# Reshaping a nanobody against an anti-sigma factor antagonist

The target is an anti-sigma factor antagonist from Sphingomonadales, possibly a single domain of the full protein. The binder is a 113-residue nanobody (VHH).

Target sequence: MSDPNLIRVEHPRLDAAIAPAFKDEVTTRVAQGERRVLLDLSAVQFMDSTGLGVLVSLLKRMGGDGRIAVIGAGPAVLKLLQLTRLDTLFAICGSEDEARDALRG

Starting design: QVQLVESGGGLVQPGRSLRLSCAASGYKSPIFRAAWYRQAPGKQRELVASILIDGLLYYADSVKGRFTISRDNGKNTVYLQMNSLKPEDTAVYYCNVGSYRYWGQGTQVTVSS

Folding the sequences together gives this model.
């Protein structure tokens, strides 16, 4: 089983100003049909609906068998994920090892 | 192997309370997300409540103020306290841990005179 595609997000804010560049970055790094992405959000201090829209688009691009696991989500990001119910779609994990385990299924 | 076992369902009269429990045996990590879903006959499964590791809570509007999700940090056990039950709360209730990862088999809750 191949390792998931690890994306370390280096933007402290995922908002409308950054969303186009962030979308280009993830589209370049995640091939159409790639099924497993590990997303490291530890550098992200703020995210709004535009930033979340990029993550939703990524999941859709991966197809119905696609899975995303998230590590490093801080309090503000966790709150947004829960308010939008995206916490139902992403496995929220405490470590890279836990996230890789979640993506093996 | 991870297994989720729900308990505490049953038949109750409107206005009464039930407490659902979900034991996550074999789960080795701290639970980062736990949730209760329900599915009534002929309807889609819906999220009822969730709790994140940092204590953030979510409740569906239809249960807010009546239901409380909680967990026992030392036992990998998740609870749903259901107060002031109504006939529309009748459903199979499912425990969910790890978002898309683990689901219980469900426990029936029936609220009827």
């Amino acid at each position: 089983m191949s390792d998931p595609n690890l994306i370390r997000v280096e933007h402290p804010r995922l908002d409308a100003a950054i969303a186009p560049a962030f979308k280009d970055e993830v589209t370049t790094r995640v091939a159409q049909g790639e099924r497993r992405v590990l997303l490291d959000l530890s550098a992200v201090q703020f995210m709004d609906s535009t930033g979340l829209g990029v993550l939703v688009s990524l999941l859709k691009r991966m197809g119905g068998d696609g899975r995303i696991a998230v590590i490093g989500a801080g309090p503000a990001v966790l709150k947004l994920l829960q308010l939008t119910r995206l916490d139902t779609l992403f496995a929220i994990c405490g470590s890279e090892d836990e996230a890789r385990d979640a993506l093996r299924g | 192997q991870v297994q989720l076992v729900e308990s505490g369902g049953g038949l109750v009269q409107p206005g009464r309370s039930l407490r659902l429990s979900c034991a996550a045996s074999g789960y080795k990590s701290p639970i980062f997300r736990a949730a209760w879903y329900r599915q009534a006959p002929g309807k889609q499964r819906e999220l009822v409540a969730s709790i994140l590791i940092d204590g953030l809570l979510y409740y569906a509007d239809s249960v807010k103020g009546r239901f409380t999700i909680s967990r026992d940090n030392g036992k990998n056990t998740v609870y749903l306290q259901m107060n002031s039950l109504k006939p529309e709360d009748t459903a199979v209730y499912y425990c969910n841990v790890g978002s898309y990862r683990y689901w219980g088999q469900g426990t029936q809750v029936t609220v009827s005179s």

Residues are numbered sequentially along each chain, not by an antibody scheme. All structures and effects on binding here are computed, not measured.

The starting design uses all three binding loops. In CDR1, F32 rests on the target's I92, C93 and G94, while R33 forms a salt bridge with target D87. CDR2 lies against the target helix bearing L78, K79 and Q82, and its Y58 also reaches target R85. In CDR3, S99 hydrogen-bonds to the target backbone, Y100 lies among target R67, L89, F90 and A91, and R101 pairs with target D101.

Each variant is built on, and compared with, the best design so far, called the working design.

## R33S/L52I

Carrying R33S/L52I, the binder is probably far weaker than the starting design, and it has no reliable modelled pose. Serine in CDR1 cannot replace the salt bridge from R33 to target D87. Isoleucine in CDR2 branches closer to the backbone than L52 and may fit differently against target L78 and Q82. Either substitution could be responsible, and neither is kept.

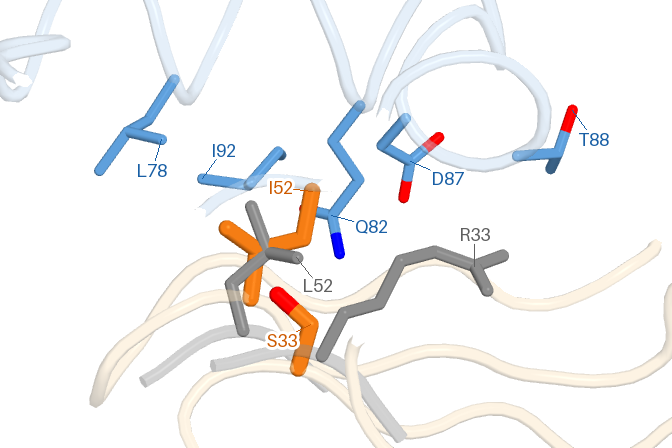
R33S/L52I overlaid on the earlier pose near target L78, Q82 and D87, with old side chains gray, new ones orange and target residues blue. These views use one predicted model apiece and draw its polar contacts as dashes; the text counts only contacts that most of the models share.

## P30E

One would expect the P30E variant to bind about as tightly as the working design. Proline and glutamate alike only graze target E98, so this CDR1 position seems peripheral. Small gains and losses elsewhere in the interface appear to balance, and the starting design stays.

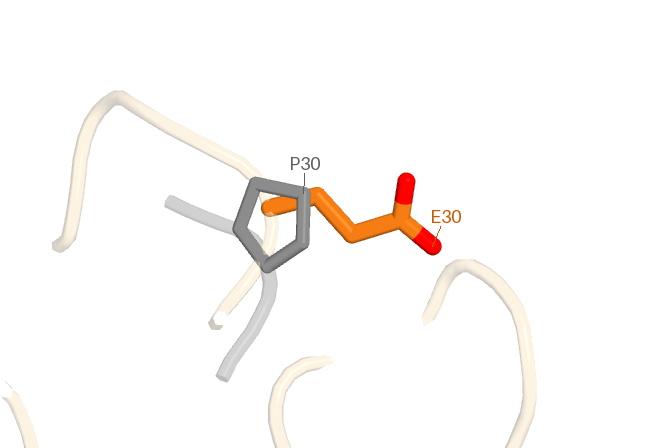
P30E, with no target residue close enough to be drawn.

## Y100Q

As a result of Y100Q, predicted affinity falls sharply, and the binder's placement becomes uncertain. The CDR3 tyrosine lies against target R67, L89, F90 and A91 and hydrogen-bonds to the backbone of I68. Glutamine can form hydrogen bonds too, but it lacks the broad ring that this largely nonpolar patch seems to need. The tyrosine stays.

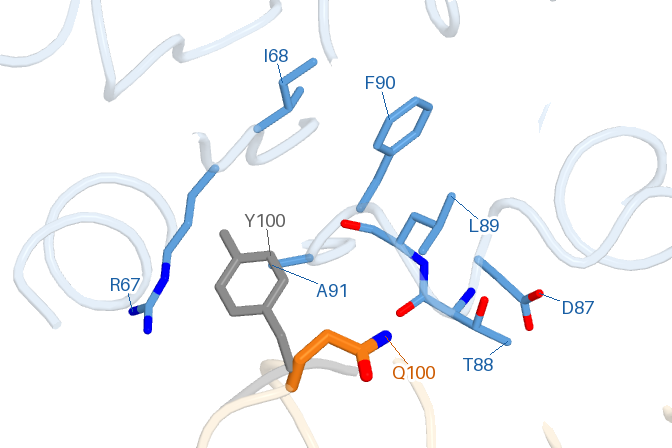
Y100Q overlaid on the earlier pose, among target R67, I68, L89, F90 and A91.

## S99L

With S99L, the binder is probably much weaker than the working design, and no convincing complex emerges. In CDR3, S99 hydrogen-bonds to the backbone of target D87 and F90 and touches T88. Leucine brings a branched, nonpolar side chain to these polar backbone groups, plausibly crowding them while offering no hydrogen bond. It is discarded.

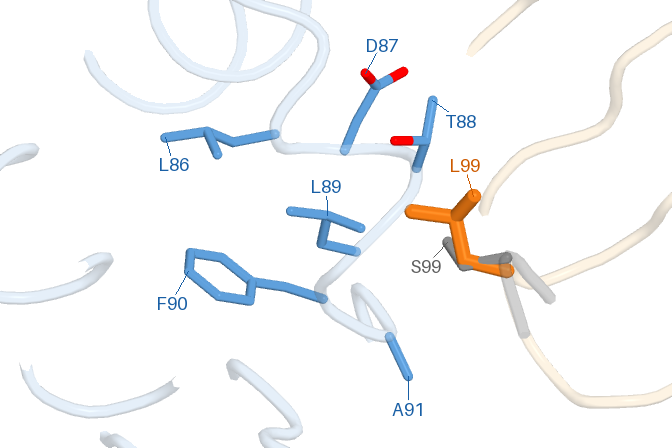
S99L overlaid on the earlier pose, beside target D87, T88 and F90.

## L52F/L57T

One would expect the L52F/L57T variant to bind far more weakly than the working design; it finds no dependable pose. Phenylalanine may be too bulky for the spot L52 fills against target L78 and Q82. The neighbouring CDR2 residue L57 bonds to target Q82 through its backbone, which threonine retains, although it could alter the loop's shape. The effects cannot be separated, and both are dropped.

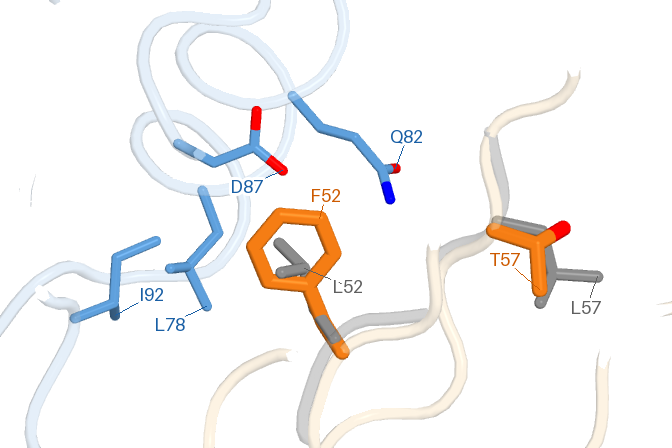
L52F/L57T overlaid on the earlier pose, near target L78 and Q82.

## Y58E

As a result of Y58E, predicted affinity increases. The CDR2 tyrosine simply rests against target Q82 and R85, whereas glutamate keeps the Q82 contact and forms a salt bridge with R85. That charge pairing is the likeliest source of the gain. The interface also shifts, with binder Y27 and F32 reaching target E98 and binder L57 and S99 giving up hydrogen bonds. Y58E enters the working design.

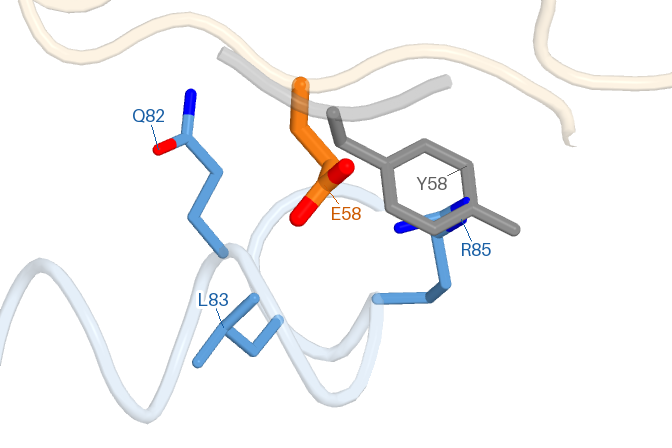
Y58E beside target Q82, L83 and R85.

## Y102I

Carrying Y102I, the binder is probably far weaker than the working design, with no well-defined pose. This CDR3 tyrosine lies against target D101 and hydrogen-bonds to it. Isoleucine has neither the flat ring nor a polar group to offer a carboxylate, which may explain the loss. The substitution is set aside.

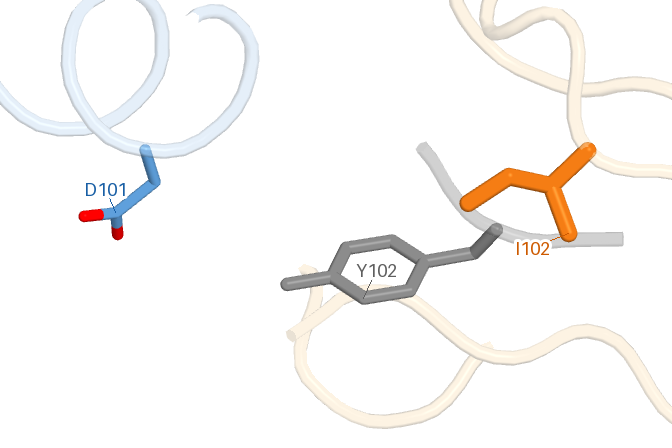
Y102I beside target D101.

## R33Y/Y59L

One would expect the R33Y/Y59L variant to bind much more weakly than the working design, and its position on the target is unresolved. Tyrosine at binder position 33 removes the charge that pairs with target D87. In CDR2, Y59 bonds to target R85 through its backbone, so any harm from leucine would probably be indirect. The lost salt bridge is a plausible but unproven cause, and neither substitution is retained.

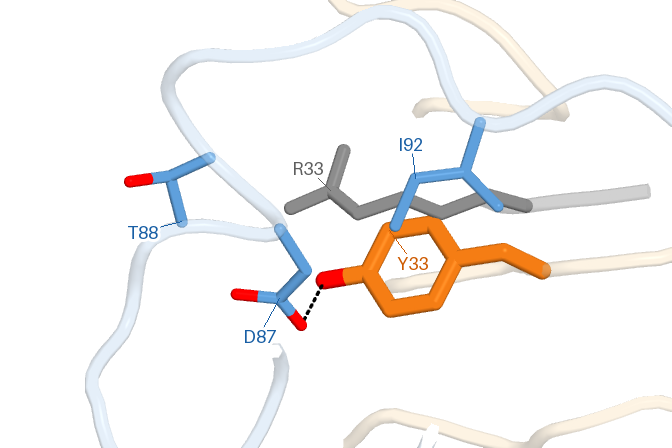
R33Y near target D87, T88 and I92.

## L57I/S99K

As a result of L57I/S99K, predicted affinity increases. Binder position 57 is at the fringe of the interface with either side chain. At position 99, serine bonds to the backbone of target F90 and touches A91, while lysine bonds to the backbone of T88 and stretches along T88, L89, F90 and A91.

Unlike leucine, lysine combines a slender, flexible chain with a polar tip, which may suit this backbone-lined site. It is the likelier contributor, though it is not tested alone. Both substitutions are carried forward, despite binder E58 now sitting near the like-charged target D87.

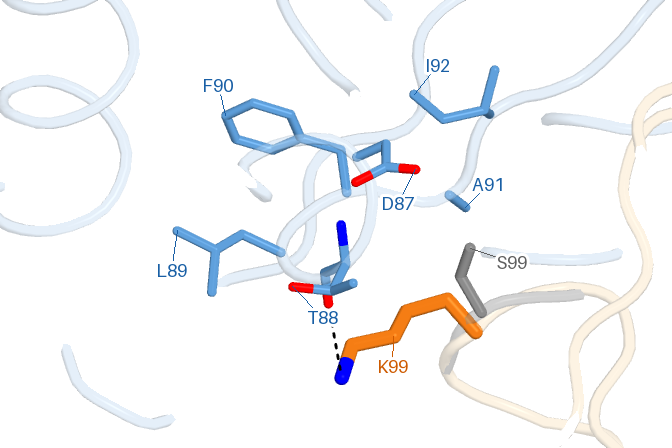
S99K alongside target T88, L89, F90 and A91.

## S29H/P30E

With S29H/P30E, the binder is probably stronger than the working design. In CDR1, S29 touches only target E98, but histidine spreads across D97, E98 and D101 and hydrogen-bonds to D101. A ring that can donate a hydrogen bond is a good match for this acidic helix face. Binder E30 remains marginal, and P30E alone made little difference in an earlier background, so histidine probably supplies the gain. Both join the working design.

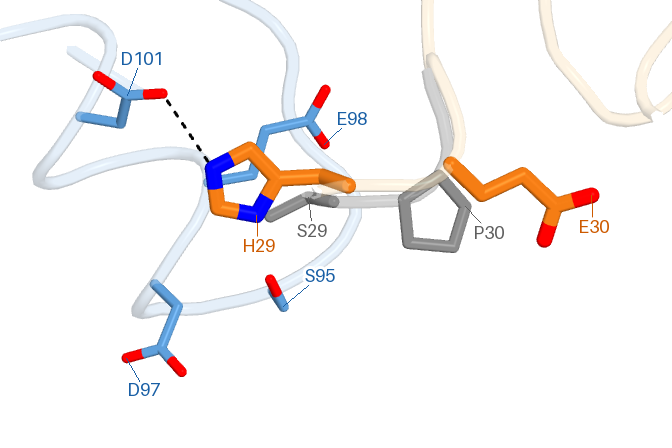
S29H/P30E near target D97, E98 and D101.

## F32T/Y59M

One would expect the F32T/Y59M variant to bind more weakly than the working design. In CDR1, threonine keeps the contacts of F32 with target I92, C93 and G94 and adds hydrogen bonds to G94 and E98, but it no longer reaches L78. Methionine at binder position 59, like tyrosine, only skims target R85. The new hydrogen bonds apparently do not make up for losing one or both aromatic rings, and the pair is dropped.

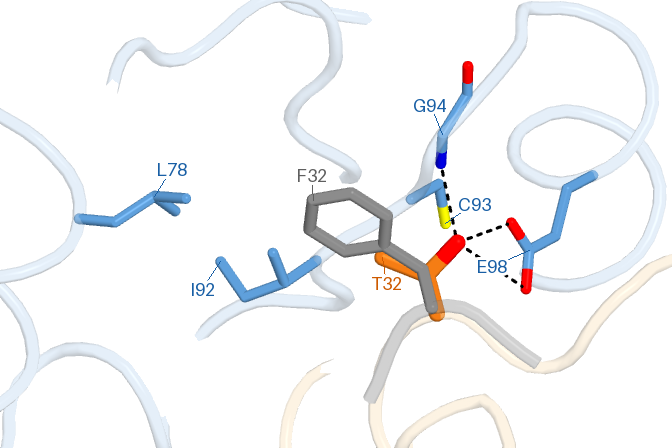
F32T among target L78, I92, C93, G94 and E98.

## Y59A

As a result of Y59A, predicted affinity decreases. Both residues make only glancing contact with target R85, so direct contacts do not explain the loss. The tyrosine may support the shape of CDR2, since without it binder L56 leaves target L78 and binder S50 and L56 gain hydrogen bonds to Q82. Y59 stays, and this result cautions against blaming F32T alone for the previous outcome.

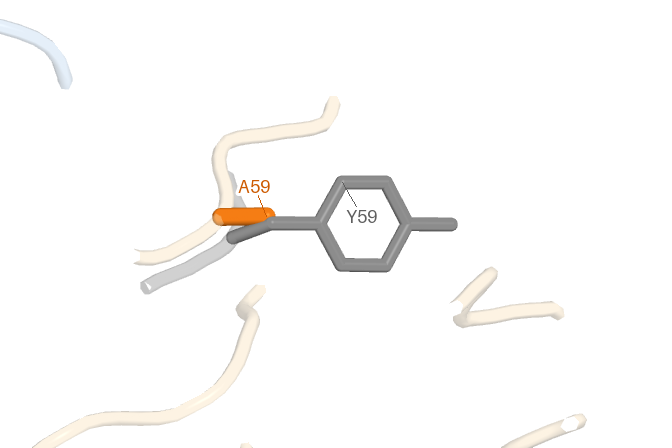
Y59A, with no target residue near enough to be drawn.

## R33L/L56D

Carrying R33L/L56D, the binder is probably far weaker than the working design and cannot be placed with confidence. Leucine at binder position 33 gives up the salt bridge to target D87. Aspartate in CDR2 puts a charge where L56 lies against target L78, K79 and Q82, and any attraction to K79 may not repay the lost nonpolar contact. Either could be costly, and both are left behind.

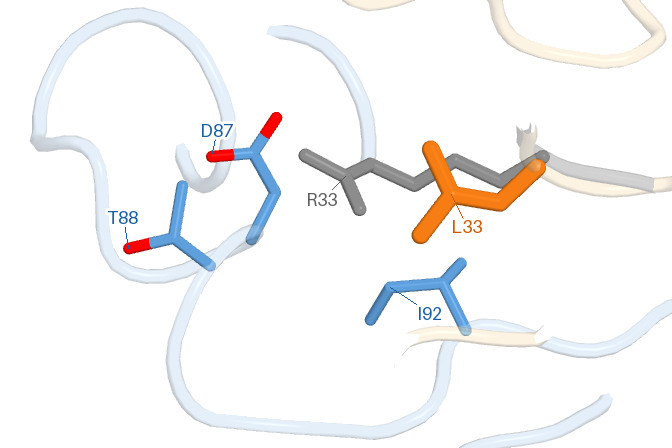
R33L overlaid on the earlier pose, near target D87, T88 and I92.

## Y27F/R33K

One would expect the Y27F/R33K variant to bind more tightly than the working design. Lysine preserves the salt bridge from binder position 33 to target D87 and the contact with I92, consistent with a need for positive charge there. Phenylalanine, also in CDR1, loses the hydrogen bond and packing of Y27 with target E98 and only brushes D101. Binder L47 gains contact with target T88, while binder H29 leaves D97. These contacts do not clearly explain the improvement, so the credit belongs to the pair, which is carried forward.

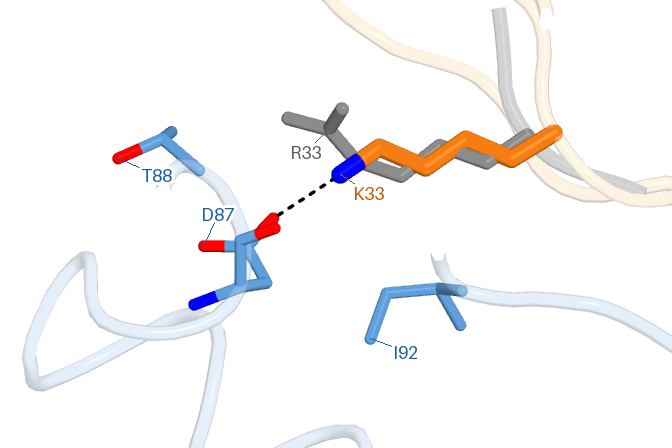
R33K beside target D87, T88 and I92.

## E58N/K99L

As a result of E58N/K99L, predicted affinity drops steeply, leaving no trustworthy pose. Asparagine at binder position 58 removes the repulsion from target D87 but also the salt bridge with R85. Leucine at position 99 cannot reproduce lysine's hydrogen bond to the backbone of target T88. Given the earlier S99L result, leucine might account for the loss by itself. The working design is unchanged.

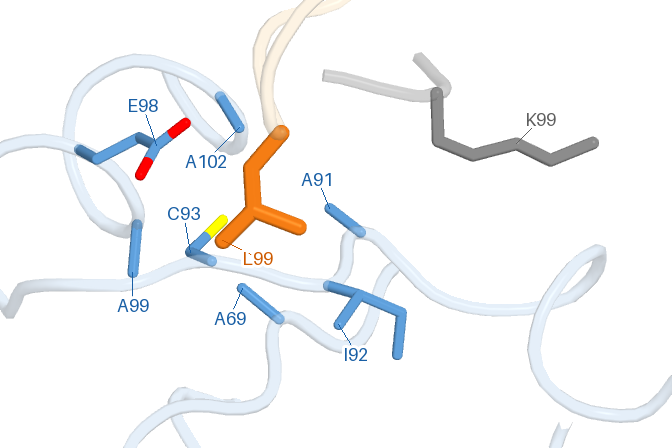
K99L overlaid on the earlier pose, near target A91, I92, E98 and A102.

## I31R/G98R

With I31R/G98R, the binder is probably much weaker than the working design, and its docking is uncertain. I31 in CDR1 hardly meets target E98, and G98 in CDR3 lies just within reach of target A91 and A102. Such light contacts explain little. An arginine may not fit in the space glycine leaves, or either substitution may distort its loop. Neither is adopted.

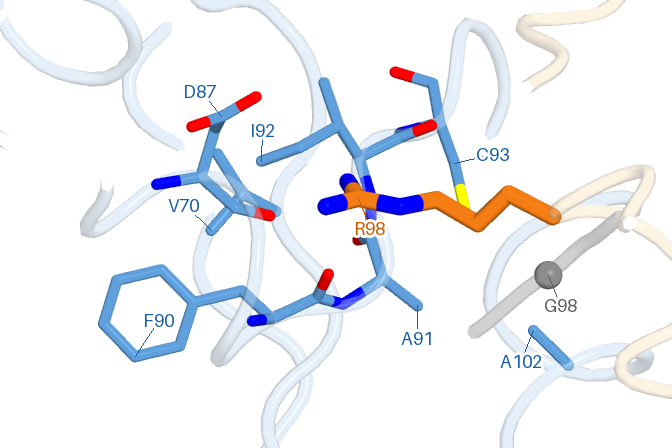
G98R overlaid on the earlier pose, near target F90, A91, I92 and A102.

## Y100W/Y102N

One would expect the Y100W/Y102N variant to bind far more weakly than the working design, again without a credible pose. Binder Y100 now lies among target R67, F90, A91 and L103 and bonds to the backbone of I68 and L89. Tryptophan is aromatic but larger, and lacks the hydroxyl. Asparagine at binder position 102 is polar but may be too short to meet target D101 as tyrosine does. Their separate costs are unknown, and both tyrosines stay.

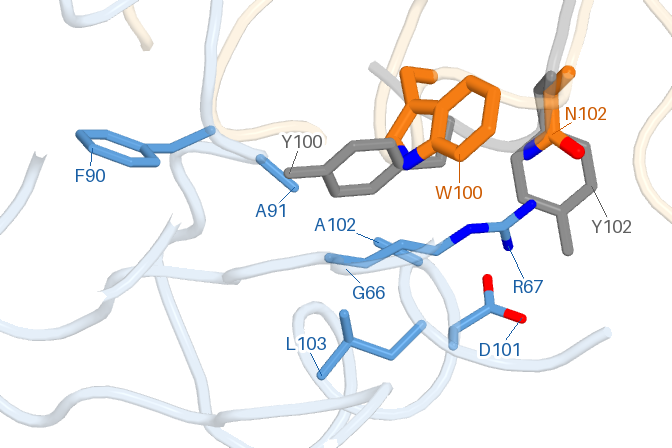
Y100W/Y102N overlaid on the earlier pose, near target R67, F90, A91, D101 and L103.

## The resulting design

The best design overall carries Y27F/S29H/P30E/R33K/L57I/Y58E/S99K. It is predicted to bind far better than the starting design, with a confidently modelled interface.

Final design: QVQLVESGGGLVQPGRSLRLSCAASGFKHEIFKAAWYRQAPGKQRELVASILIDGLIEYADSVKGRFTISRDNGKNTVYLQMNSLKPEDTAVYYCNVGKYRYWGQGTQVTVSS

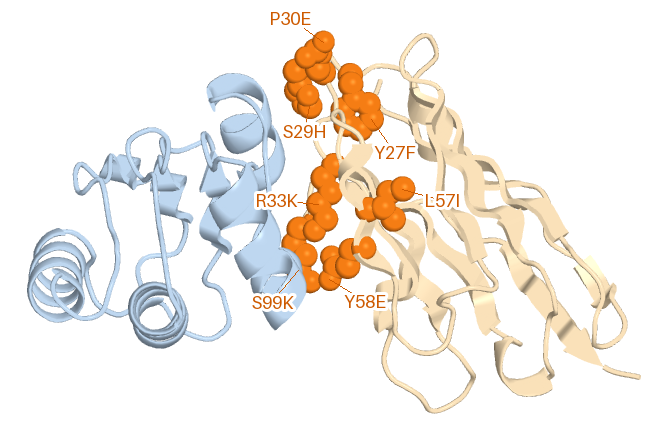
The whole final complex, with the target pale blue, the binder pale orange and side chains that differ from the start shown as orange spheres.

## What this target wants from a binder

The predictions favor complementary charges around a core of close packing. Binder position 33 does best with a positive side chain facing target D87, and position 58 with glutamate facing target R85, which framework D61 also engages. On the target's acidic helix, D101 is met by binder H29, R101 and Y102.

In CDR3, the predictions favor tyrosine at both 100 and 102. Position 99 suits a side chain that can hydrogen-bond to the target backbone, preferably a long, flexible one such as lysine. Binder F32, L52 and L56 provide nonpolar cover around target L78, Q82 and I92, and Y59 is worth keeping despite its limited direct contact.

The clearest substitutions to avoid, each tested alone, are leucine at 99, glutamine at 100, isoleucine at 102 and alanine at 59. Paired substitutions also argue, less firmly, against neutralizing position 33, replacing F32, L52 or L56, and putting arginine at 31 or 98.